Mutating a minibinder against ATP synthase subunit delta

The target is ATP synthase subunit delta from Candidatus Cardinium hertigii.

Target sequence: MAEQVDKAVADYVRVFLTHVIQDGLLQPIYQEIIFLQNQFKEVPTLQHVLQNPTVFTAEKRRLLGLLYRSDTPPILKKFIDFLVNQRQASQLRAMLYAFEKAYHVYRGVQSVVLTTAVALPEDCVEKLMEKVKKRFSCKEIKLTQQIDPSVMGGYKLQIGTLQWDKTIKHSLYALQKHLVKGI

Starting binder: MEDFLRGLSPEDQAMFRRQREFLRELIRLLRGQGDPEMEAEARRELPRFIRRFKRIRRRRAAAQ

Co-folded model of the target and the binder:
Amino acid sequence: MAEQVDKAVADYVRVFLTHVIQDGLLQPIYQEIIFLQNQFKEVPTLQHVLQNPTVFTAEKRRLLGLLYRSDTPPILKKFIDFLVNQRQASQLRAMLYAFEKAYHVYRGVQSVVLTTAVALPEDCVEKLMEKVKKRFSCKEIKLTQQIDPSVMGGYKLQIGTLQWDKTIKHSLYALQKHLVKGI
Amino acid sequence: MEDFLRGLSPEDQAMFRRQREFLRELIRLLRGQGDPEMEAEARRELPRFIRRFKRIRRRRAAAQ
């Protein structure tokens, strides 16, 4: 579950994103953000240390510095250092999630969950995604495919809070309701 | 463990050593704060890291 980020940190992320875009560093920063997210996942005790107020800021800075790679952009190191100096190191994990979300919004990426009874041929999926791109005026699709035999046939799309259900199961359910209601 | 490092590029060896140093520093900080439960948890991360690192390197080698 994504942590709720402090309002001040959310503002910092917006400013940071703006600078990253201006410097043309968006993609390498995104890759480092994903790498750091994985560190928090793989090493749960990292968050514990960052949350502990008795650990000095210099110690937190040194610890985080060991995670940087040779190609980690300096602007990211400066941003993390700023958070540590503001005693917001405990918010770093939430910042990474906030940046990831902002990245996808900026790129015009639409998250789509496609549910079908059986795996569709690749060309069918591509045609369907092109229709979604046109309908929602987005540049890219982050597609998650799920197989659910109970839909019987057709497809169901979850796009944000919207659901487009073209399954045979749905059509039969609608027909059934129509027949019962008319009696 | 040292045998698998010999087959890796100097850059990959440096990356492994940095991560190991990170875990050692994490353990040191937990010990210094008198947190034996979290120190024990952090010590369990080292063998997990070694297993994950070996898998990642194999996948990257295969993808080339």

All structures and binding outcomes here are computed predictions, not measurements.

What is the verdict on the binder mutations F22->E/D35->N/E45->Q?

Prediction: Unfavorable, with far weaker binding and no reliable pose. In the starting design, F22 sits on helix 2 against the target's V43, L46, L63, L66 and L67. Burying a charge there is probably costly, though D35, which hydrogen-bonds to target H48, and E45 change too.

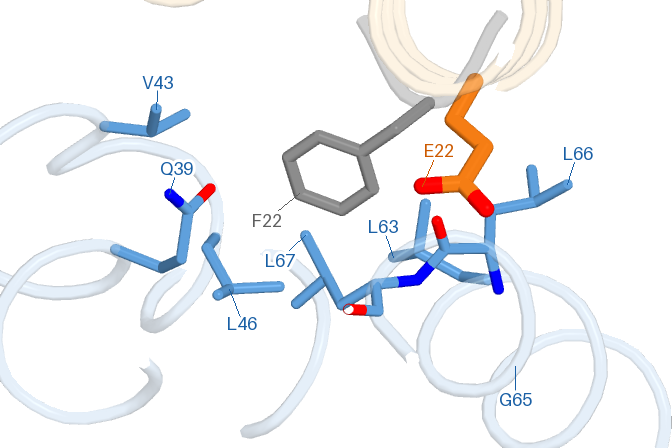
F22->E overlaid on the earlier pose, with the old side chain gray, the new one orange, and target residues including V43, L46 and L63 blue. Throughout, dashed lines are the polar contacts of just the one model drawn; the description keeps to bonds found in a majority of the models.

Does the binder do better with E21->Q/E25->L/E45->Q?

Prediction: No, about the same, so the starting design remains the current lead. Position 25 loses its salt bridge to target R62, but leucine rests against that residue and Q45 adds a hydrogen bond to target T45, perhaps compensating. Q21 still touches target L66.

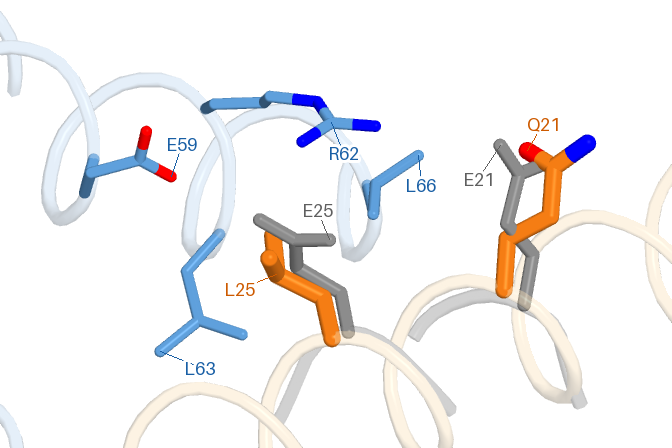
E25->L and E21->Q beside target R62, L63 and L66.

Does F22->Y/E25->R/L29->F leave binding unchanged?

Prediction: No, it falls sharply, and no convincing complex forms. Tyrosine brings a hydroxyl to a hydrophobic patch, arginine faces the target's positive R62, and phenylalanine adds bulk near target E59 and L63. Any of these could be responsible.

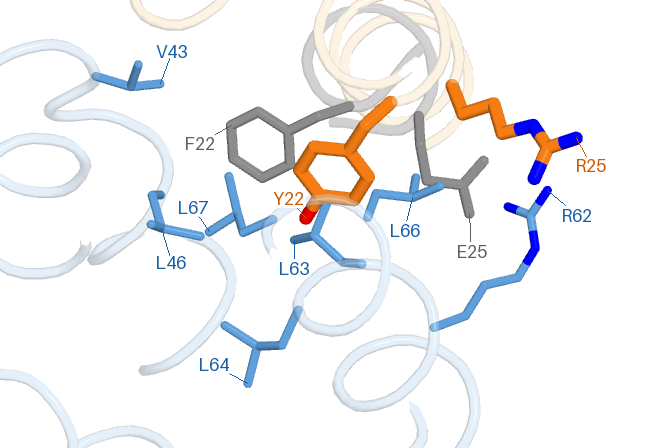
F22->Y and E25->R overlaid on the earlier pose, near target L46, R62 and L63.

Would M15->N/E45->D make a stronger or a weaker candidate?

Prediction: Neither; it seems equivalent. Binder position 15 makes no lasting contact either way. The shorter D45 only grazes target V43, where E45 rested, suggesting that this contact matters little.

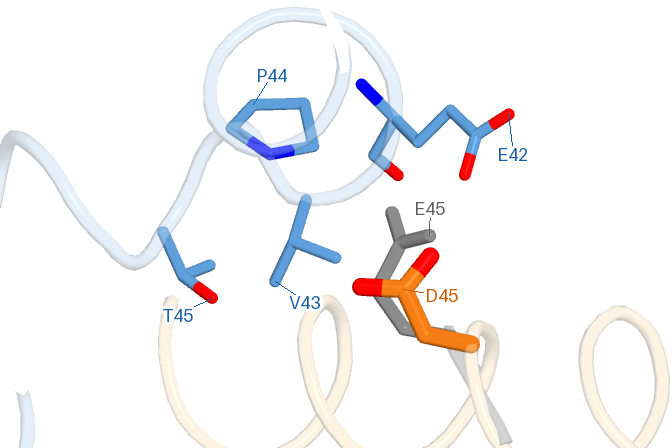
E45->D beside target E42, V43, P44 and T45.

How is binding affected by Q19->R/F22->W/L26->F?

Prediction: Very negatively, leaving the binder's placement uncertain. Its F22 and L26 cover the hydrophobic surface around target L63, where larger side chains may not fit. Replacing Q19 may also cost a hydrogen bond to target Q39.

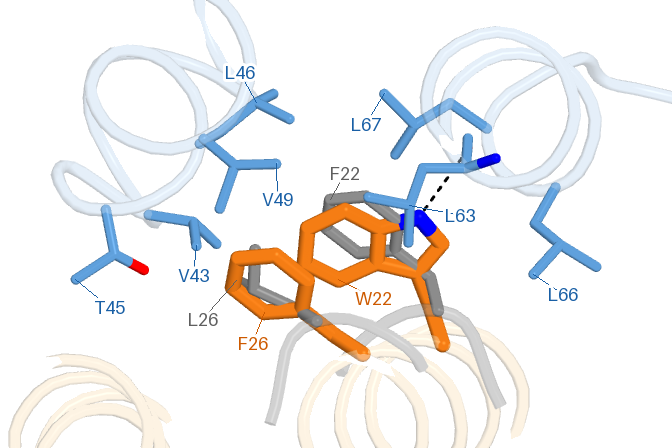
F22->W and L26->F among target V43, L46, V49 and L63.

What happens to binding with E21->V/L26->K/E41->D?

Prediction: It decreases. K26 hydrogen-bonds to target T45 but gives up leucine's contact with target V49, and its charge probably suits this oily surface poorly. V21 still meets target L66, while D41 scarcely reaches target T45 and binder D35 loses its bond to target H48.

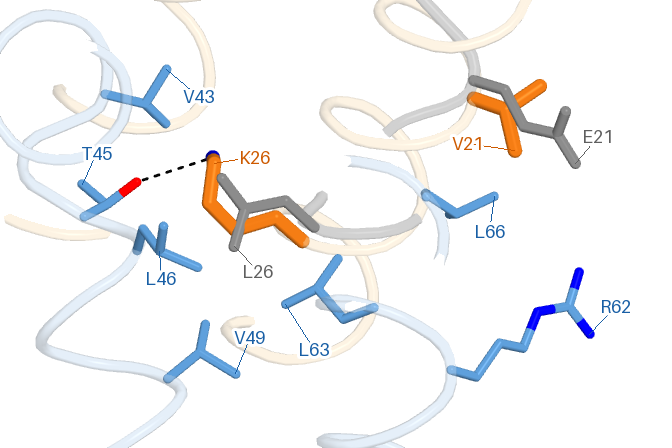
L26->K and E21->V near target T45, V49 and L66.

What is the verdict on Q33->M/E45->D/I56->R?

Prediction: Favorable, with stronger binding, and this becomes the current lead. At the end of helix 2, M33 trades glutamine's hydrogen bond to target T54 for packing against target V49 and N52, while still touching V55. On helix 3, R56 brushes the target's oppositely charged E42. Either could help; D45 was already part of a neutral trial.

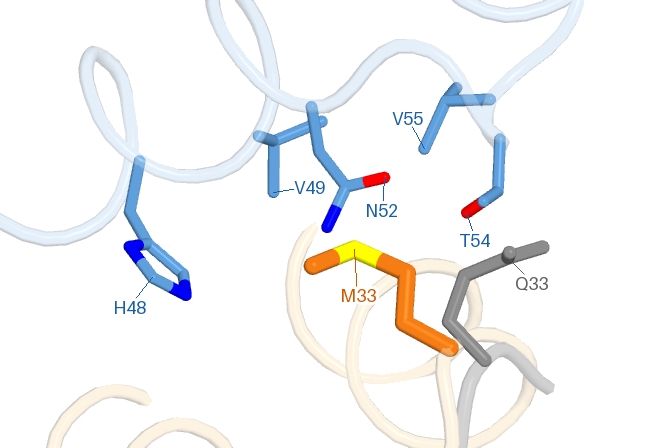
Q33->M beside target V49, N52, T54 and V55.

Does the binder do better with M15->N/F53->Y?

Prediction: No, about the same, and neither mutation is kept. N15 only skims target R69, and Y53, like the phenylalanine before it, finds no steady partner.

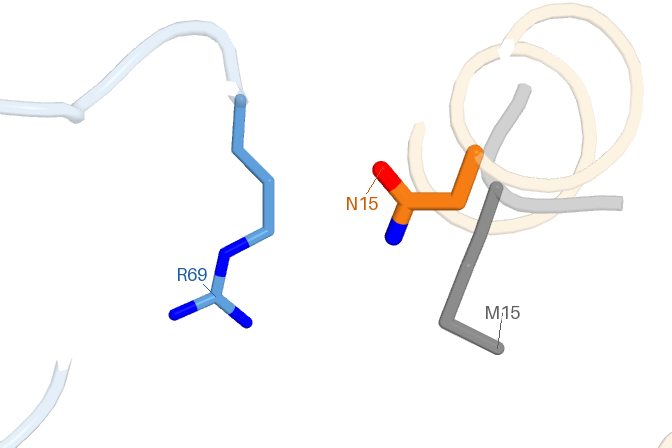
M15->N beside target R69.

Does M15->N/L30->Y/F53->Y leave binding unchanged?

Prediction: No, it goes up, and all three join the current lead. Only L30->Y separates this from the previous trial, so it makes the difference, at least alongside the other two. Y30 keeps leucine's contact with target V49 and loses target T45, which does not explain the gain. The binder may settle differently: N15 now hydrogen-bonds to target Q39 and E42, and R18 leaves the backbone of target Y68 to lie against target F35 and L67.

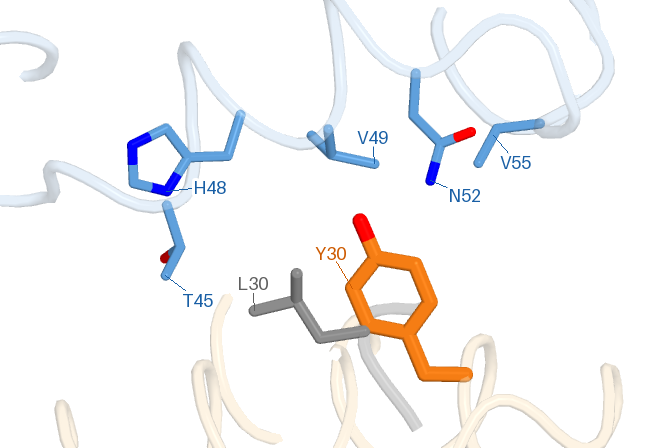
L30->Y near target T45, H48 and V49.

Would R18->E/E25->V/L26->A make a stronger or a weaker candidate?

Prediction: Much weaker, it seems, with no dependable pose. Glutamate replaces the arginine lying on target F35 and L67, valine cannot form a salt bridge with target R62, and alanine probably leaves a gap over target T45 and V49.

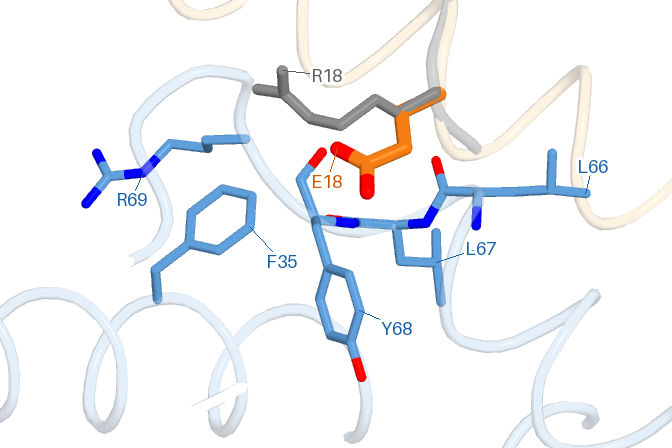
R18->E overlaid on the earlier pose, near target F35, L67 and R69.

How is binding affected by L29->V/Y30->D/Y53->R?

Prediction: Very negatively; the binder finds no clear seat. Aspartate puts a charge where Y30 covered target V49, a plausible cause. Valine may also fall short of target V55 and E59, which L29 reached.

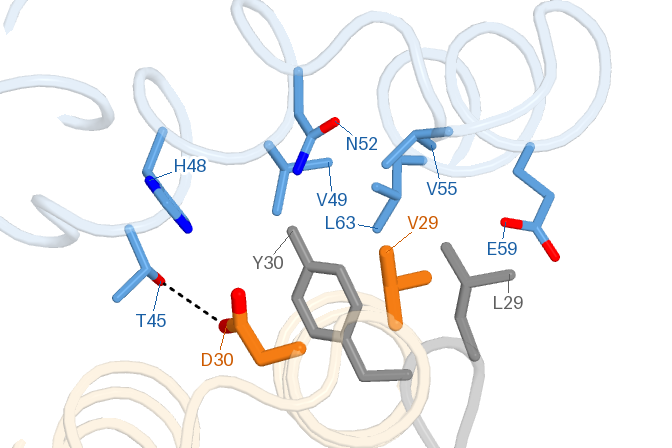
L29->V and Y30->D near target V49, V55 and E59.

Suppose R18->K/F22->M/R56->D is introduced: what happens to binding?

Prediction: It drops steeply, with no trustworthy complex. Methionine is hydrophobic but lacks the flat ring that F22 sets among the target's leucines. In the current lead, R56 forms a salt bridge with target E42, which aspartate would probably repel. The effect of K18 cannot be separated from these.

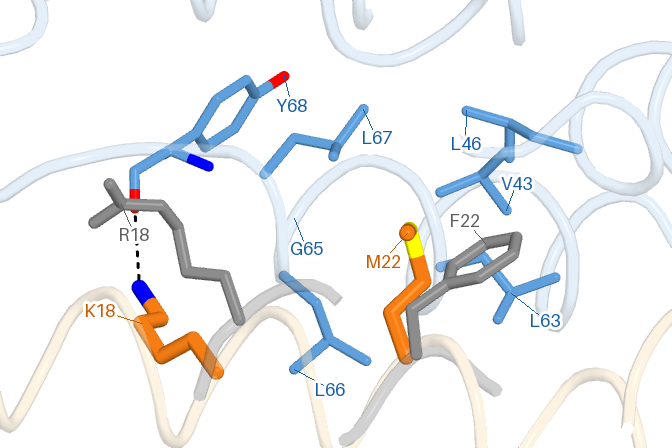
F22->M and R18->K near target V43, L63, L67 and Y68.

What is the verdict on Y30->R/E41->K/Y53->H?

Prediction: Unfavorable, with far weaker binding and an unresolved pose. Position 30 again brings a charge to target V49, this time a positive one. Lysine also reverses the charge of binder E41, probably breaking its hydrogen bond to target H48.

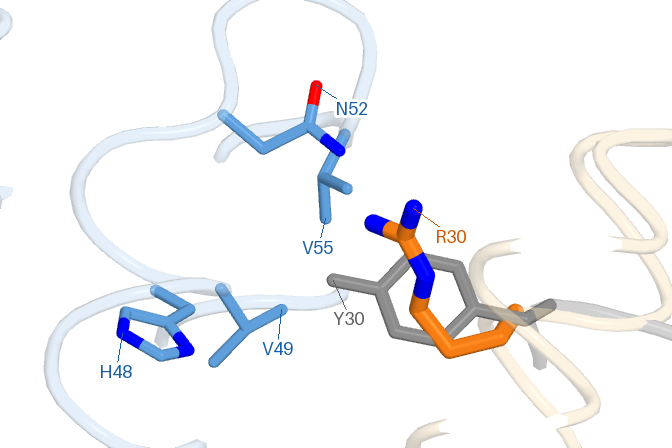
Y30->R overlaid on the earlier pose, near target H48, V49 and V55.

Does the binder do better with F22->I/L29->A/R52->L?

Prediction: No, far worse, with no settled arrangement. Branched isoleucine may fill the space of F22 poorly, alanine offers little to target V55, and leucine cannot reproduce the hydrogen bond from R52 to the backbone of target E42.

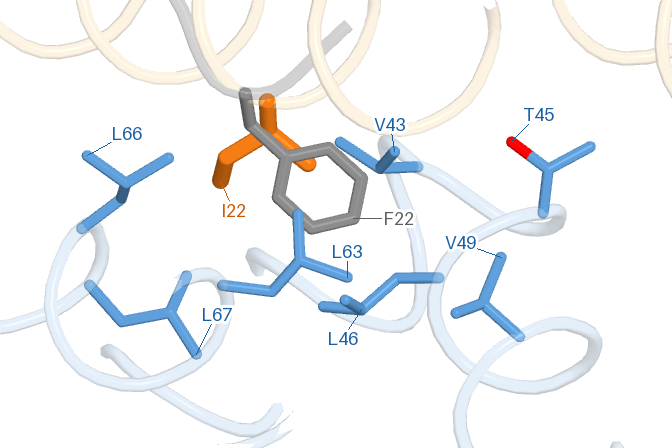
F22->I among target V43, L46, L63 and L67.

Does E25->S/R56->I leave binding unchanged?

Prediction: No, it goes down heavily, and no credible pose emerges. The salt bridges to target R62 and E42 from these positions are both removed. Yet an earlier variant with L25 and I56 held level, so serine's small size may matter, or the current lead may depend more on these charges.

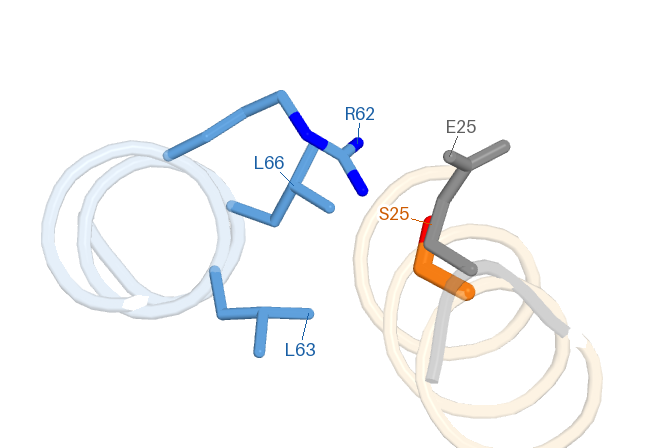
E25->S beside target R62, L63 and L66.

Would Q19->L/F49->L make a stronger or a weaker candidate?

Prediction: Stronger, it seems, and it becomes the current lead. L19 exchanges hydrogen bonds to target Q39 and E42 for packing against them, and binder L23 regains contact with target V43. This plausibly extends the hydrophobic face of helix 2. L49 hardly meets target E42, but could contribute by changing how the binder's helices fit together.

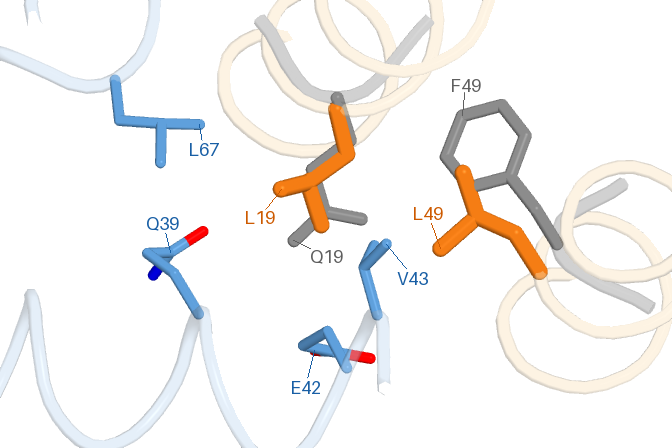
Q19->L and F49->L near target Q39, E42 and V43.

How is binding affected by M1->S/F16->Y/E21->A?

Prediction: It isn't, really, and the current lead stands. Binder positions 1 and 16 have no steady target contact, and position 21 only grazes target L66 with either side chain.

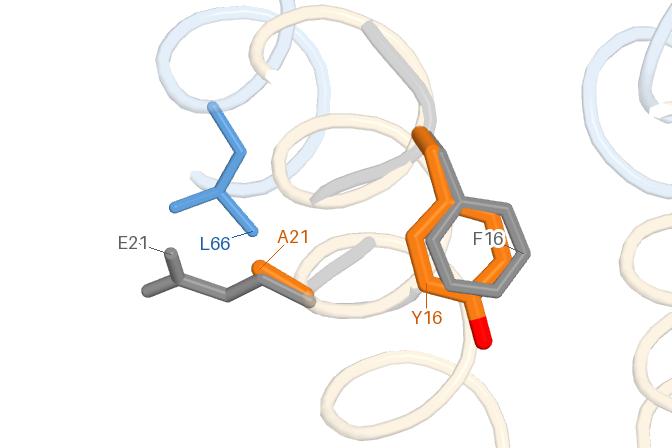
E21->A and F16->Y with target L66.

What happens to binding with R20->H/R31->K/P36->R?

Prediction: It stays put, and these mutations are not carried forward. None of these positions engages the target before or after, which probably explains the indifference.

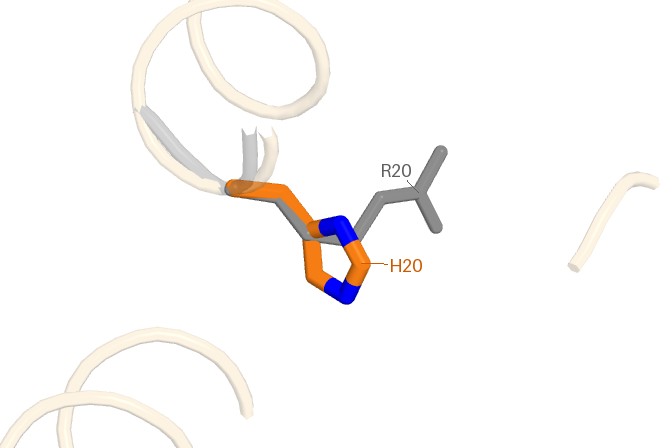
R20->H, with no target residue close enough to draw.

The best design overall comes from the Q19->L/F49->L trial and carries M15->N/Q19->L/L30->Y/Q33->M/E45->D/F49->L/F53->Y/I56->R. It is predicted to bind far better than the start, with a confidently modelled interface.

Final binder: MEDFLRGLSPEDQANFRRLREFLRELIRLYRGMGDPEMEAEARRDLPRLIRRYKRRRRRRAAAQ

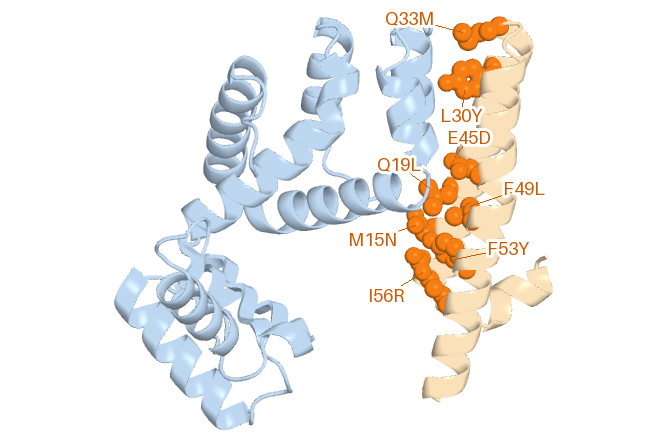
The final complex, with the target pale blue, the binder pale orange, and side chains that differ from the start as orange spheres.

The predictions favor a hydrophobic stripe along binder helix 2. F22 lies against target V43, L46, L63 and L67, flanked by binder L19, L23 and L26, while L29, Y30 and M33 continue the stripe over target V49 and V55. Every variant replacing F22 fares far worse, although each carries other mutations too.

Around that stripe, the predictions favor matched polar partners: binder E25 with target R62, binder N15 with target Q39, binder E41 and D45 with target H48 and T45, and binder R52, Y53 and R56 around target E42. They are largely indifferent to the changes tried at binder positions 1, 16, 20, 31 and 36. They argue against charges at 22, 26 or 30, against resizing the side chains at 22, 26 or 29, and against stripping both salt bridges at 25 and 56 without packing to replace them.